# Side-chain edits in a minibinder against a Bacillota PIN domain-containing protein

An arginine, set on a helix just ahead of a run of acidic residues, stood out at the site studied on this PIN domain-containing protein from Bacillota. A nonpolar patch lay nearby.

Target sequence, possibly one domain of the protein: MNKKMIVDTNILIRLFTKDDDTQIEQLVQLIEQGDIAFHVQSIVLLEAYWVLRKVYNFDKETILRVFEDFIEADEVELDEDGLVQRVLAHFRGVNVDLVNVYLAEKSKSLELSVLTWNAKDFRKLECEFYRPQDLI

Starting minibinder, 71 residues: MSKREIKRKLRRYLRVLEEDKAAGQYSWLGALFAKLAAKRAIEESDDEEIRRLGREIIKVYEELEEQERAQ

The two are predicted to dock like this:
Amino acid sequence: MNKKMIVDTNILIRLFTKDDDTQIEQLVQLIEQGDIAFHVQSIVLLEAYWVLRKVYNFDKETILRVFEDFIEADEVELDEDGLVQRVLAHFRGVNVDLVNVYLAEKSKSLELSVLTWNAKDFRKLECEFYRPQDLI
Amino acid sequence: MSKREIKRKLRRYLRVLEEDKAAGQYSWLGALFAKLAAKRAIEESDDEEIRRLGREIIKVYEELEEQERAQ
Repeated sequence: MNKKMIVDTNILIRLFTKDDDTQIEQLVQLIEQGDIAFHVQSIVLLEAYWVLRKVYNFDKETILRVFEDFIEADEVELDEDGLVQRVLAHFRGVNVDLVNVYLAEKSKSLELSVLTWNAKDFRKLECEFYRPQDLI
Repeated sequence: MSKREIKRKLRRYLRVLEEDKAAGQYSWLGALFAKLAAKRAIEESDDEEIRRLGREIIKVYEELEEQERAQ
């Protein structure tokens, strides 16, 4: 019976970068044992994206490939069915910050509009949004 | 997961590994998960097509690892 554990951002960074041989060996052993399922919160993936882009200088395509390989694994459980998959698919096709793509997808799933000053970005995202000045 | 869904996932793993091999690329984490899924298919499934897909994935996985180490 697999135990579910929340993974933090650093666990993901080790897996994705392999920048510490000892830590990656430990993680591979855990994965291969099959005793643990990794529960991944969307916010942790958003943080990992930023770290990989800004700290490790990975390009967008490389990060997306790694994220997609990871989230499709049988050993990984996501916090909301289908959300991250839609976010990543949408994100490939736009030049907009990942957090804003996430908000656009949450807007659809929650059936709520987004309040934002960034009309330029949200116009590209196919969601209902308003600026504060639109509502006064 | 249904047998049809399992076959679809294994076929996707195989396609991705073949594409990586053809492109000279290697995603170690994707390959690891493909290998683990393939091993489960071989060891646990009573469906011959699922086991066959698992064996084929292992074959391509080993070719990818050898290609990577030769660089």

All structures and outcomes here came from computational prediction, and none was measured in an assay. Each candidate was made from, and ranked against, the best design so far, called the parent. Edits always refer to the binder.

In the starting model, the binder's first helix and the following loop faced target Arg65 and its acidic neighbours. The second helix crossed the nonpolar patch and reached target Asp74 and Glu75.

## 1. R12H/W28V

Binder Arg12, in helix 1, formed a salt bridge with target Glu72, while binder Trp28, in helix 2, lay against target Leu15, Lys18, Ile24 and Val28. With R12H/W28V, the candidate ranked far lower. It had no reliable placement on the target. Valine probably could not cover the surface of an indole ring, although losing the arginine may also have mattered.

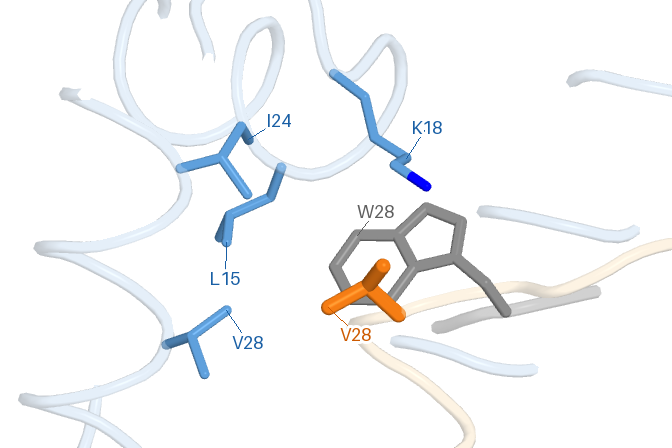
W28V beside target Leu15, Lys18, Ile24 and Val28, with the old side chain in gray, the new one in orange and target residues in blue. Only one of the repeated predictions is pictured each time, with dashes for its possible hydrogen bonds; a bond that most other predictions lack is treated as absent in the text.

## 2. L32F/F33L

L32F/F33L swapped neighbours in helix 2, where the leucine had touched target Ile31 and the phenylalanine had nestled among target Ile31, Phe70, Ala73 and Glu75. The swap ranked far below the parent and left the binding mode uncertain. Composition was unchanged, which suggested that the location of the ring mattered.

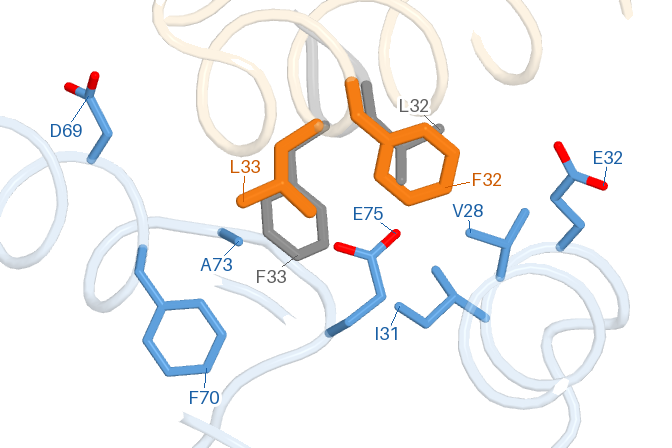
L32F/F33L with target Ile31, Phe70, Ala73 and Glu75.

## 3. Y13F/F33L

Y13F/F33L removed the hydroxyl from binder Tyr13, which grazed target Glu72 and Ala73, and again replaced the ring beside target Phe70. This candidate ranked far lower, with no dependable model of the complex. Suspicion fell on F33L, shared with candidate 2, but it was never tested alone.

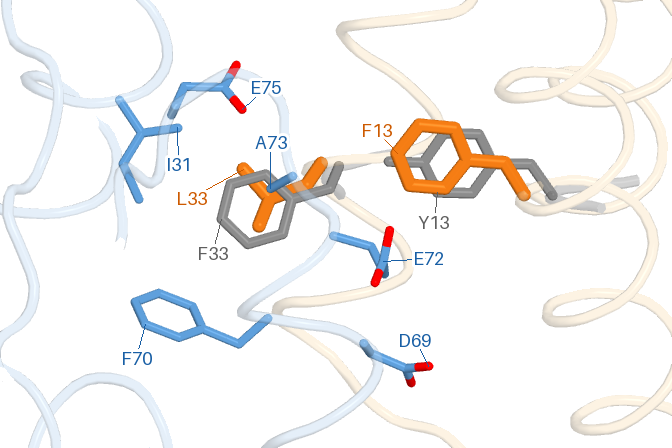
Y13F/F33L with target Ile31, Phe70, Glu72 and Ala73.

## 4. L29Y/F33N

L29Y/F33N altered both binder Phe33 and binder Leu29, the latter resting on target Leu15, Phe16 and Phe70. A much lower rank followed, and the binder's position was unresolved. A bulkier phenol and a small polar amide could each have disrupted the nonpolar packing.

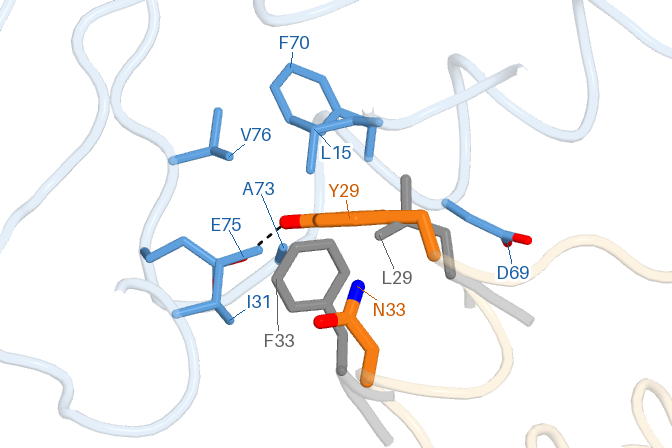
L29Y/F33N with target Leu15, Ile31, Phe70 and Ala73.

## 5. R40Y

R40Y replaced the helix 2 arginine that formed salt bridges with target Asp74 and Glu75. The candidate ranked lower and yielded no trustworthy pose. Neutral tyrosine cannot balance adjacent carboxylates, so the missing positive charge was the likely cause.

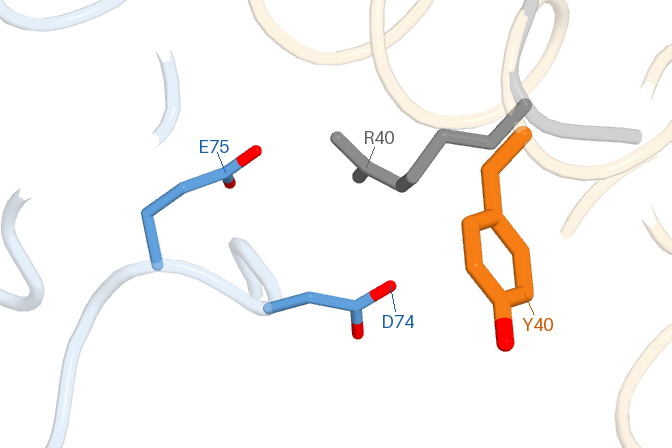
R40Y opposite target Asp74 and Glu75.

## 6. S27E/Q67E

S27E/Q67E changed the loop serine that hydrogen-bonded to target Asp69 and a helix 3 glutamine with no lasting target contact. The pair ranked below the parent, and its docking was uncertain. Repulsion between binder Glu27 and target Asp69 was plausible, though the edits were not separated.

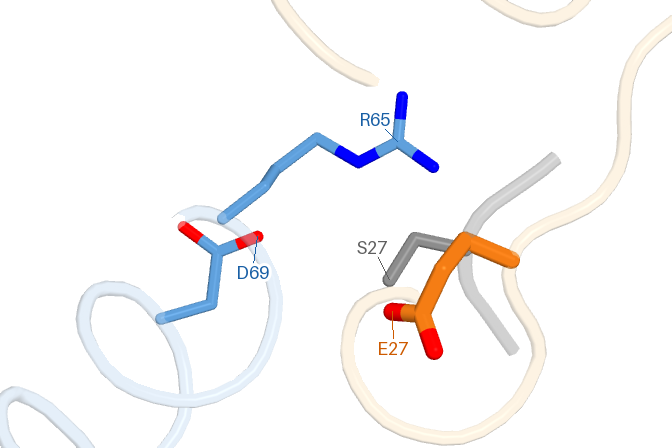
S27E near target Arg65 and Asp69.

## 7. L32I/F33I

L32I/F33I put isoleucine at both of the adjacent positions that touched target Ile31. The result ranked far lower and could not be placed with confidence. Both residues remained nonpolar, so hydrophobicity alone appeared insufficient. Isoleucine branches near the backbone and lacks the flat face of phenylalanine.

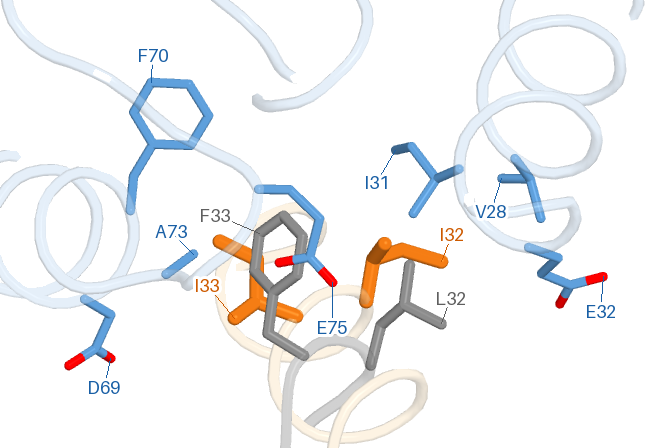
L32I/F33I with target Val28, Ile31, Phe70 and Ala73.

## 8. L36V

L36V shortened a helix 2 side chain that leaned on target Glu32. The rank was essentially unchanged, and the parent was kept. Valine still reached that glutamate, while binder Leu32 gained contact with target Val28 and binder Trp28 lost it with target Leu15. The full length of leucine seemed unnecessary here.

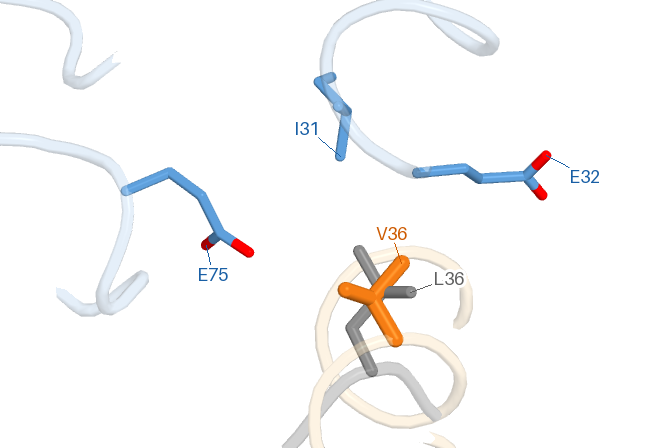
L36V near target Ile31, Glu32 and Glu75.

## 9. G30F

G30F added a ring where a helix 2 glycine had only brushed target Asp69. It ranked about level with the parent and was not retained. The ring lay against target Asp69, which gained a salt bridge to binder Arg12 but lost its hydrogen bond to binder Ser27. Binder Leu32 also met target Glu32. The gains and the loss may have cancelled.

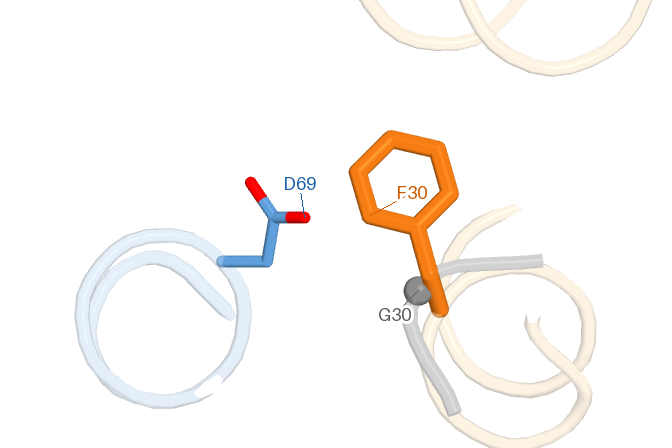
G30F beside target Asp69.

## 10. L29R/L36I

L29R/L36I introduced a charge where leucine had met target Leu15, Phe16 and Phe70, along with a conservative change beside target Glu32. The candidate ranked much lower, without a credible pose. Since position 36 had tolerated valine, the cost of burying arginine in a nonpolar patch was the likelier explanation.

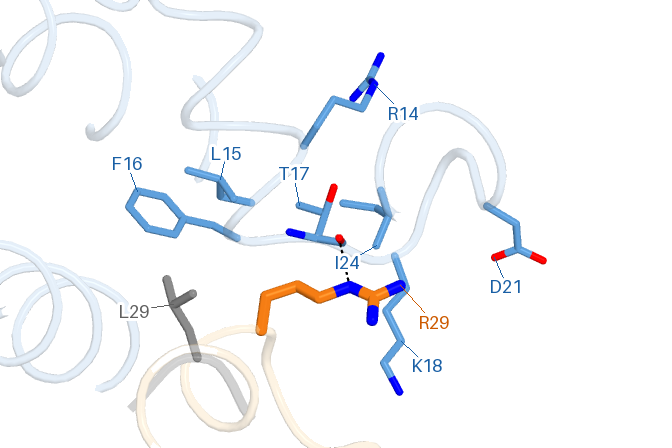
L29R near target Arg14, Leu15, Phe16 and Lys18.

## 11. L29S

L29S placed a small polar residue against the same leucine and phenylalanines of the target. On its own, this edit ranked far lower and left the complex ill-defined. Together with the tyrosine and arginine candidates, it implied that position 29 needed a well-fitting nonpolar side chain.

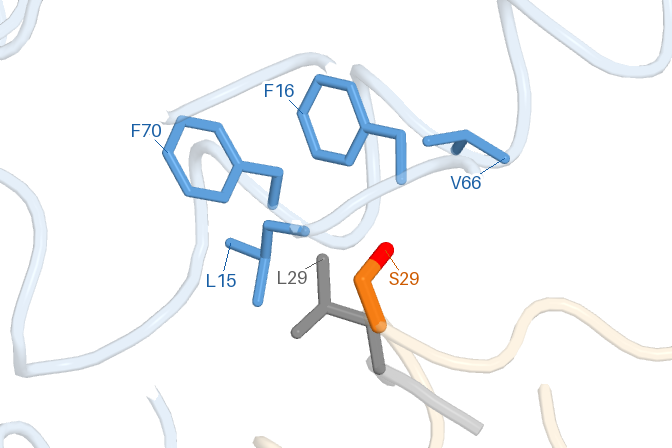
L29S with target Leu15, Phe16, Val66 and Phe70.

## 12. S27Y

S27Y exchanged the loop serine, hydrogen-bonded to target Asp69, for a large aromatic residue. This candidate ranked far higher and became the parent. Binder Tyr27 lay against target Arg65, whose long chain and flat guanidinium group make a good partner for a ring. That packing apparently outweighed the loss of the serine's hydrogen bond, of binder Leu29's contact with target Phe70, and of binder Lys35's salt bridge to target Glu32.

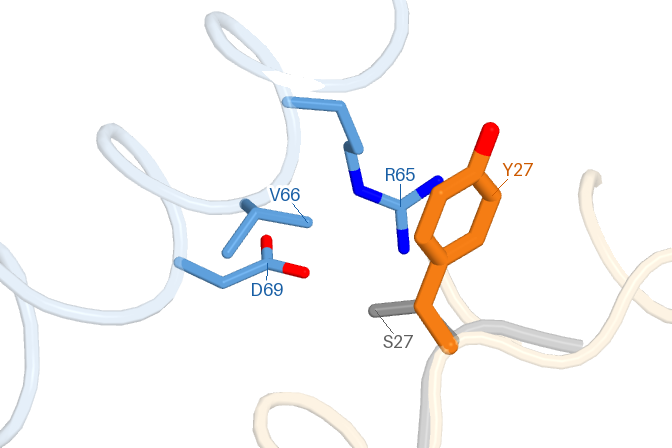
S27Y with target Arg65, Val66 and Asp69.

## 13. D20E

In the S27Y parent, D20E lengthened the helix 1 aspartate that paired with target Arg65. The candidate ranked far lower. The salt bridge survived, and binder Lys35 regained target Glu32, but the new carboxylate lay close to target Asp69. The extra methylene had probably carried the charge into a repulsive position.

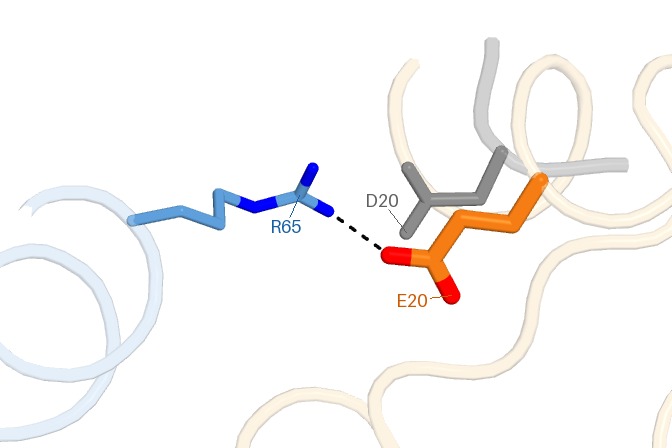
D20E opposite target Arg65.

## 14. A37K

A37K put lysine at a helix 2 position that had scarcely reached target Asp74. The rank hardly moved, so the parent stayed. Lysine packed against that aspartate and formed a salt bridge with it, while binder Arg40 lost its own. Binder Leu29 and Leu32 gained contact with target Phe70 and Ile31, respectively. One cation seemed merely to have replaced another.

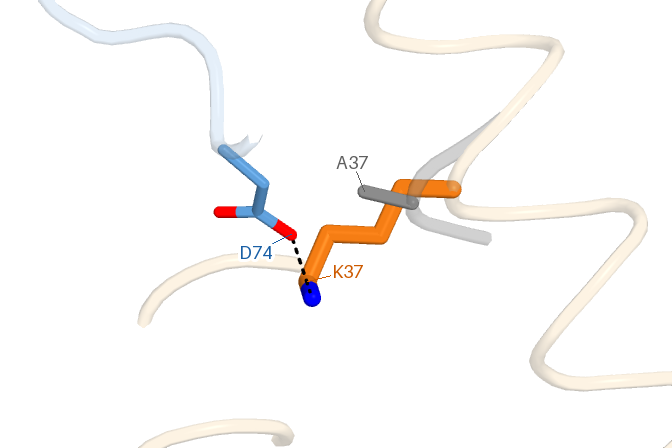
A37K beside target Asp74.

## 15. R12Y/L32F

R12Y/L32F changed residues that made only glancing contacts in this parent, the arginine with target Glu72 and the leucine with target Val28, Ile31 and Glu32. The pair ranked about the same and was set aside. Both rings packed more fully on those partners, and binder Trp28 hydrogen-bonded to the backbone of target Leu15. However, binder Leu29 traded target Leu15 for Phe70, and binder Arg40 lost its bridge to target Asp74, perhaps offsetting the gains.

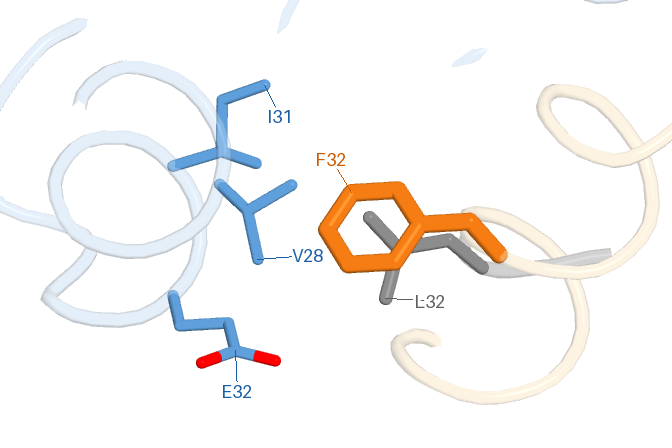
L32F with target Val28, Ile31 and Glu32.

## 16. R12Y/Y13F

R12Y/Y13F altered adjacent helix 1 residues that both skimmed target Glu72, the second also skimming target Ala73. The candidate ranked far above the parent, and both edits were carried forward with S27Y.

Binder Tyr12 lay across target Glu68, Asp69 and Glu72, hydrogen-bonding to the aspartate's backbone and side chain. Target Glu72 also packed against binder Phe13 and Lys9 and formed a salt bridge with binder Arg8, while binder Val16 met target Arg65. Binder Lys9 lost its backbone hydrogen bond to target Glu72, and binder Leu36 left target Glu32.

Helix 1 appeared to fit the acidic stretch more closely. Removing the hydroxyl at position 13 may have let the new tyrosine settle, or L32F may have masked its benefit in candidate 15. Neither edit could be credited alone.

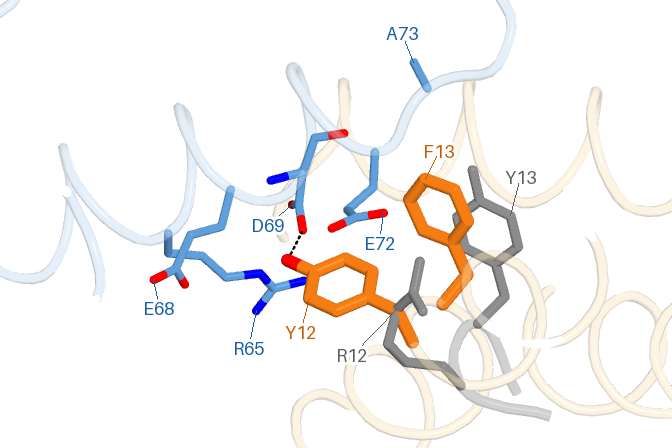
R12Y/Y13F with target Arg65, Glu68, Asp69, Glu72 and Ala73.

## 17. K9H/Y12I

K9H/Y12I replaced the lysine lying on target Glu72 and the tyrosine spanning target Glu68, Asp69 and Glu72. It ranked far below the new parent, and no convincing arrangement emerged. An isoleucine side chain cannot form hydrogen bonds, and histidine is shorter than lysine and mostly neutral, so either could have loosened helix 1 from the target.

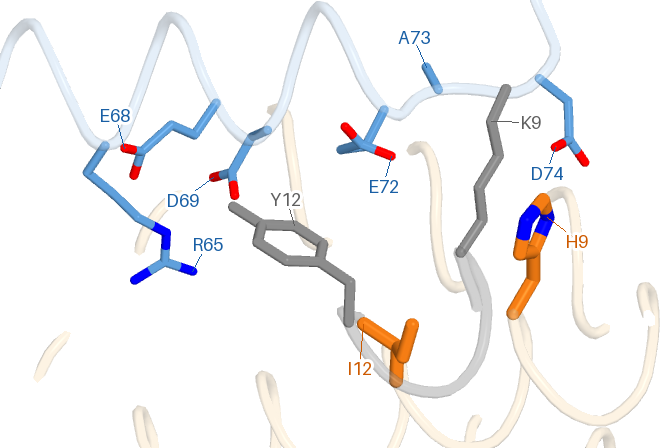
K9H/Y12I with target Glu68, Asp69, Glu72 and Asp74.

## 18. Y27N/V60L

Y27N/V60L changed the loop tyrosine, by then resting on target Arg65 and Val66, and a helix 3 valine without a persistent target contact. The rank was much lower. Binder Asn27 hydrogen-bonded to target Asp69, as serine had, and binder Leu60 found no steady partner. Binder Lys9, Tyr12 and Val16 lost their packing on target Glu72, Glu68 and Arg65, respectively. Loss of the ring was the likelier cause, hinting that it also helped seat helix 1.

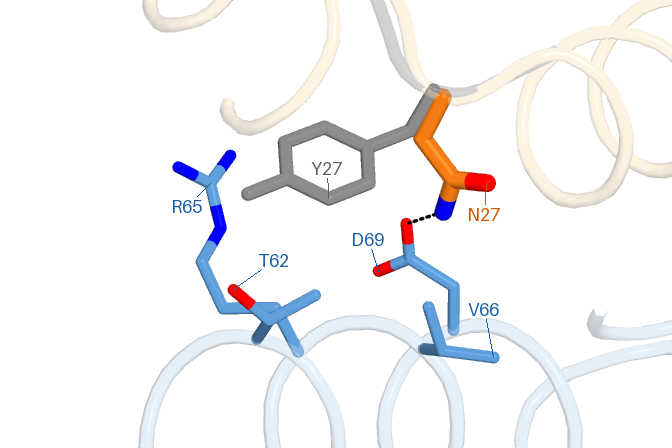
Y27N with target Thr62, Arg65, Val66 and Asp69.

## 19. G30Y

G30Y placed tyrosine at the helix 2 glycine that lightly touched target Asp69. This candidate ranked far lower. The ring packed on that aspartate, and helix 2 gained contacts with target Leu15, Val28 and Phe70. Meanwhile, binder Arg8 and Lys9 lost their interactions with target Glu72, and binder Tyr12 left target Glu68. Phenylalanine had been tolerated here in the starting design, so bulk may have become costly once binder Tyr12 occupied the same region, although the added hydroxyl could also have been responsible.

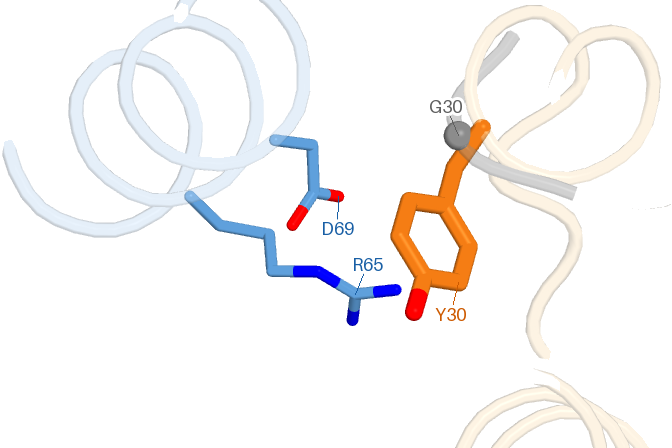
G30Y near target Arg65 and Asp69.

## The final design and what the target favored

Candidate 16, carrying R12Y/Y13F/S27Y, was the best design overall. It ranked far higher than the start, and its interface was predicted with confidence.

Final sequence: MSKREIKRKLRYFLRVLEEDKAAGQYYWLGALFAKLAAKRAIEESDDEEIRRLGREIIKVYEELEEQERAQ

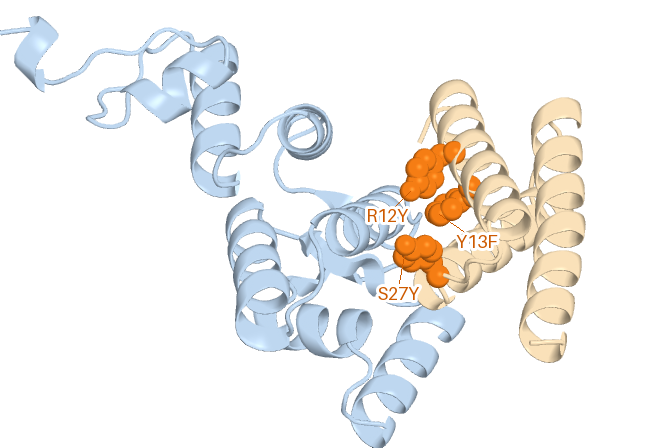
The whole final complex, with the target in pale blue, the binder in pale orange and the side chains changed by R12Y/Y13F/S27Y as orange spheres.

The predictions favored a nonpolar anchor on binder helix 2: tryptophan at 28 over target Leu15, Lys18, Ile24 and Val28, leucine at 29 against target Leu15 and Phe16, and phenylalanine at 33 beside target Ile31 and Phe70. Every candidate that altered these ranked far lower, although only position 29 was tested alone. Binder positions 32, 36 and 37 accepted some changes without clear benefit.

Along the target's charged helix, the predictions favored aromatic side chains, with binder Tyr27 on target Arg65 and the binder Tyr12 and Phe13 pair along target Glu68, Asp69 and Glu72. They also favored well-placed charges, namely a short aspartate at binder position 20 for target Arg65 and an arginine at 40 for target Asp74 and Glu75. They argued against smaller or polar residues in the anchor, carboxylates close to target Asp69, and tyrosine at binder position 30 once the nearby rings were in place.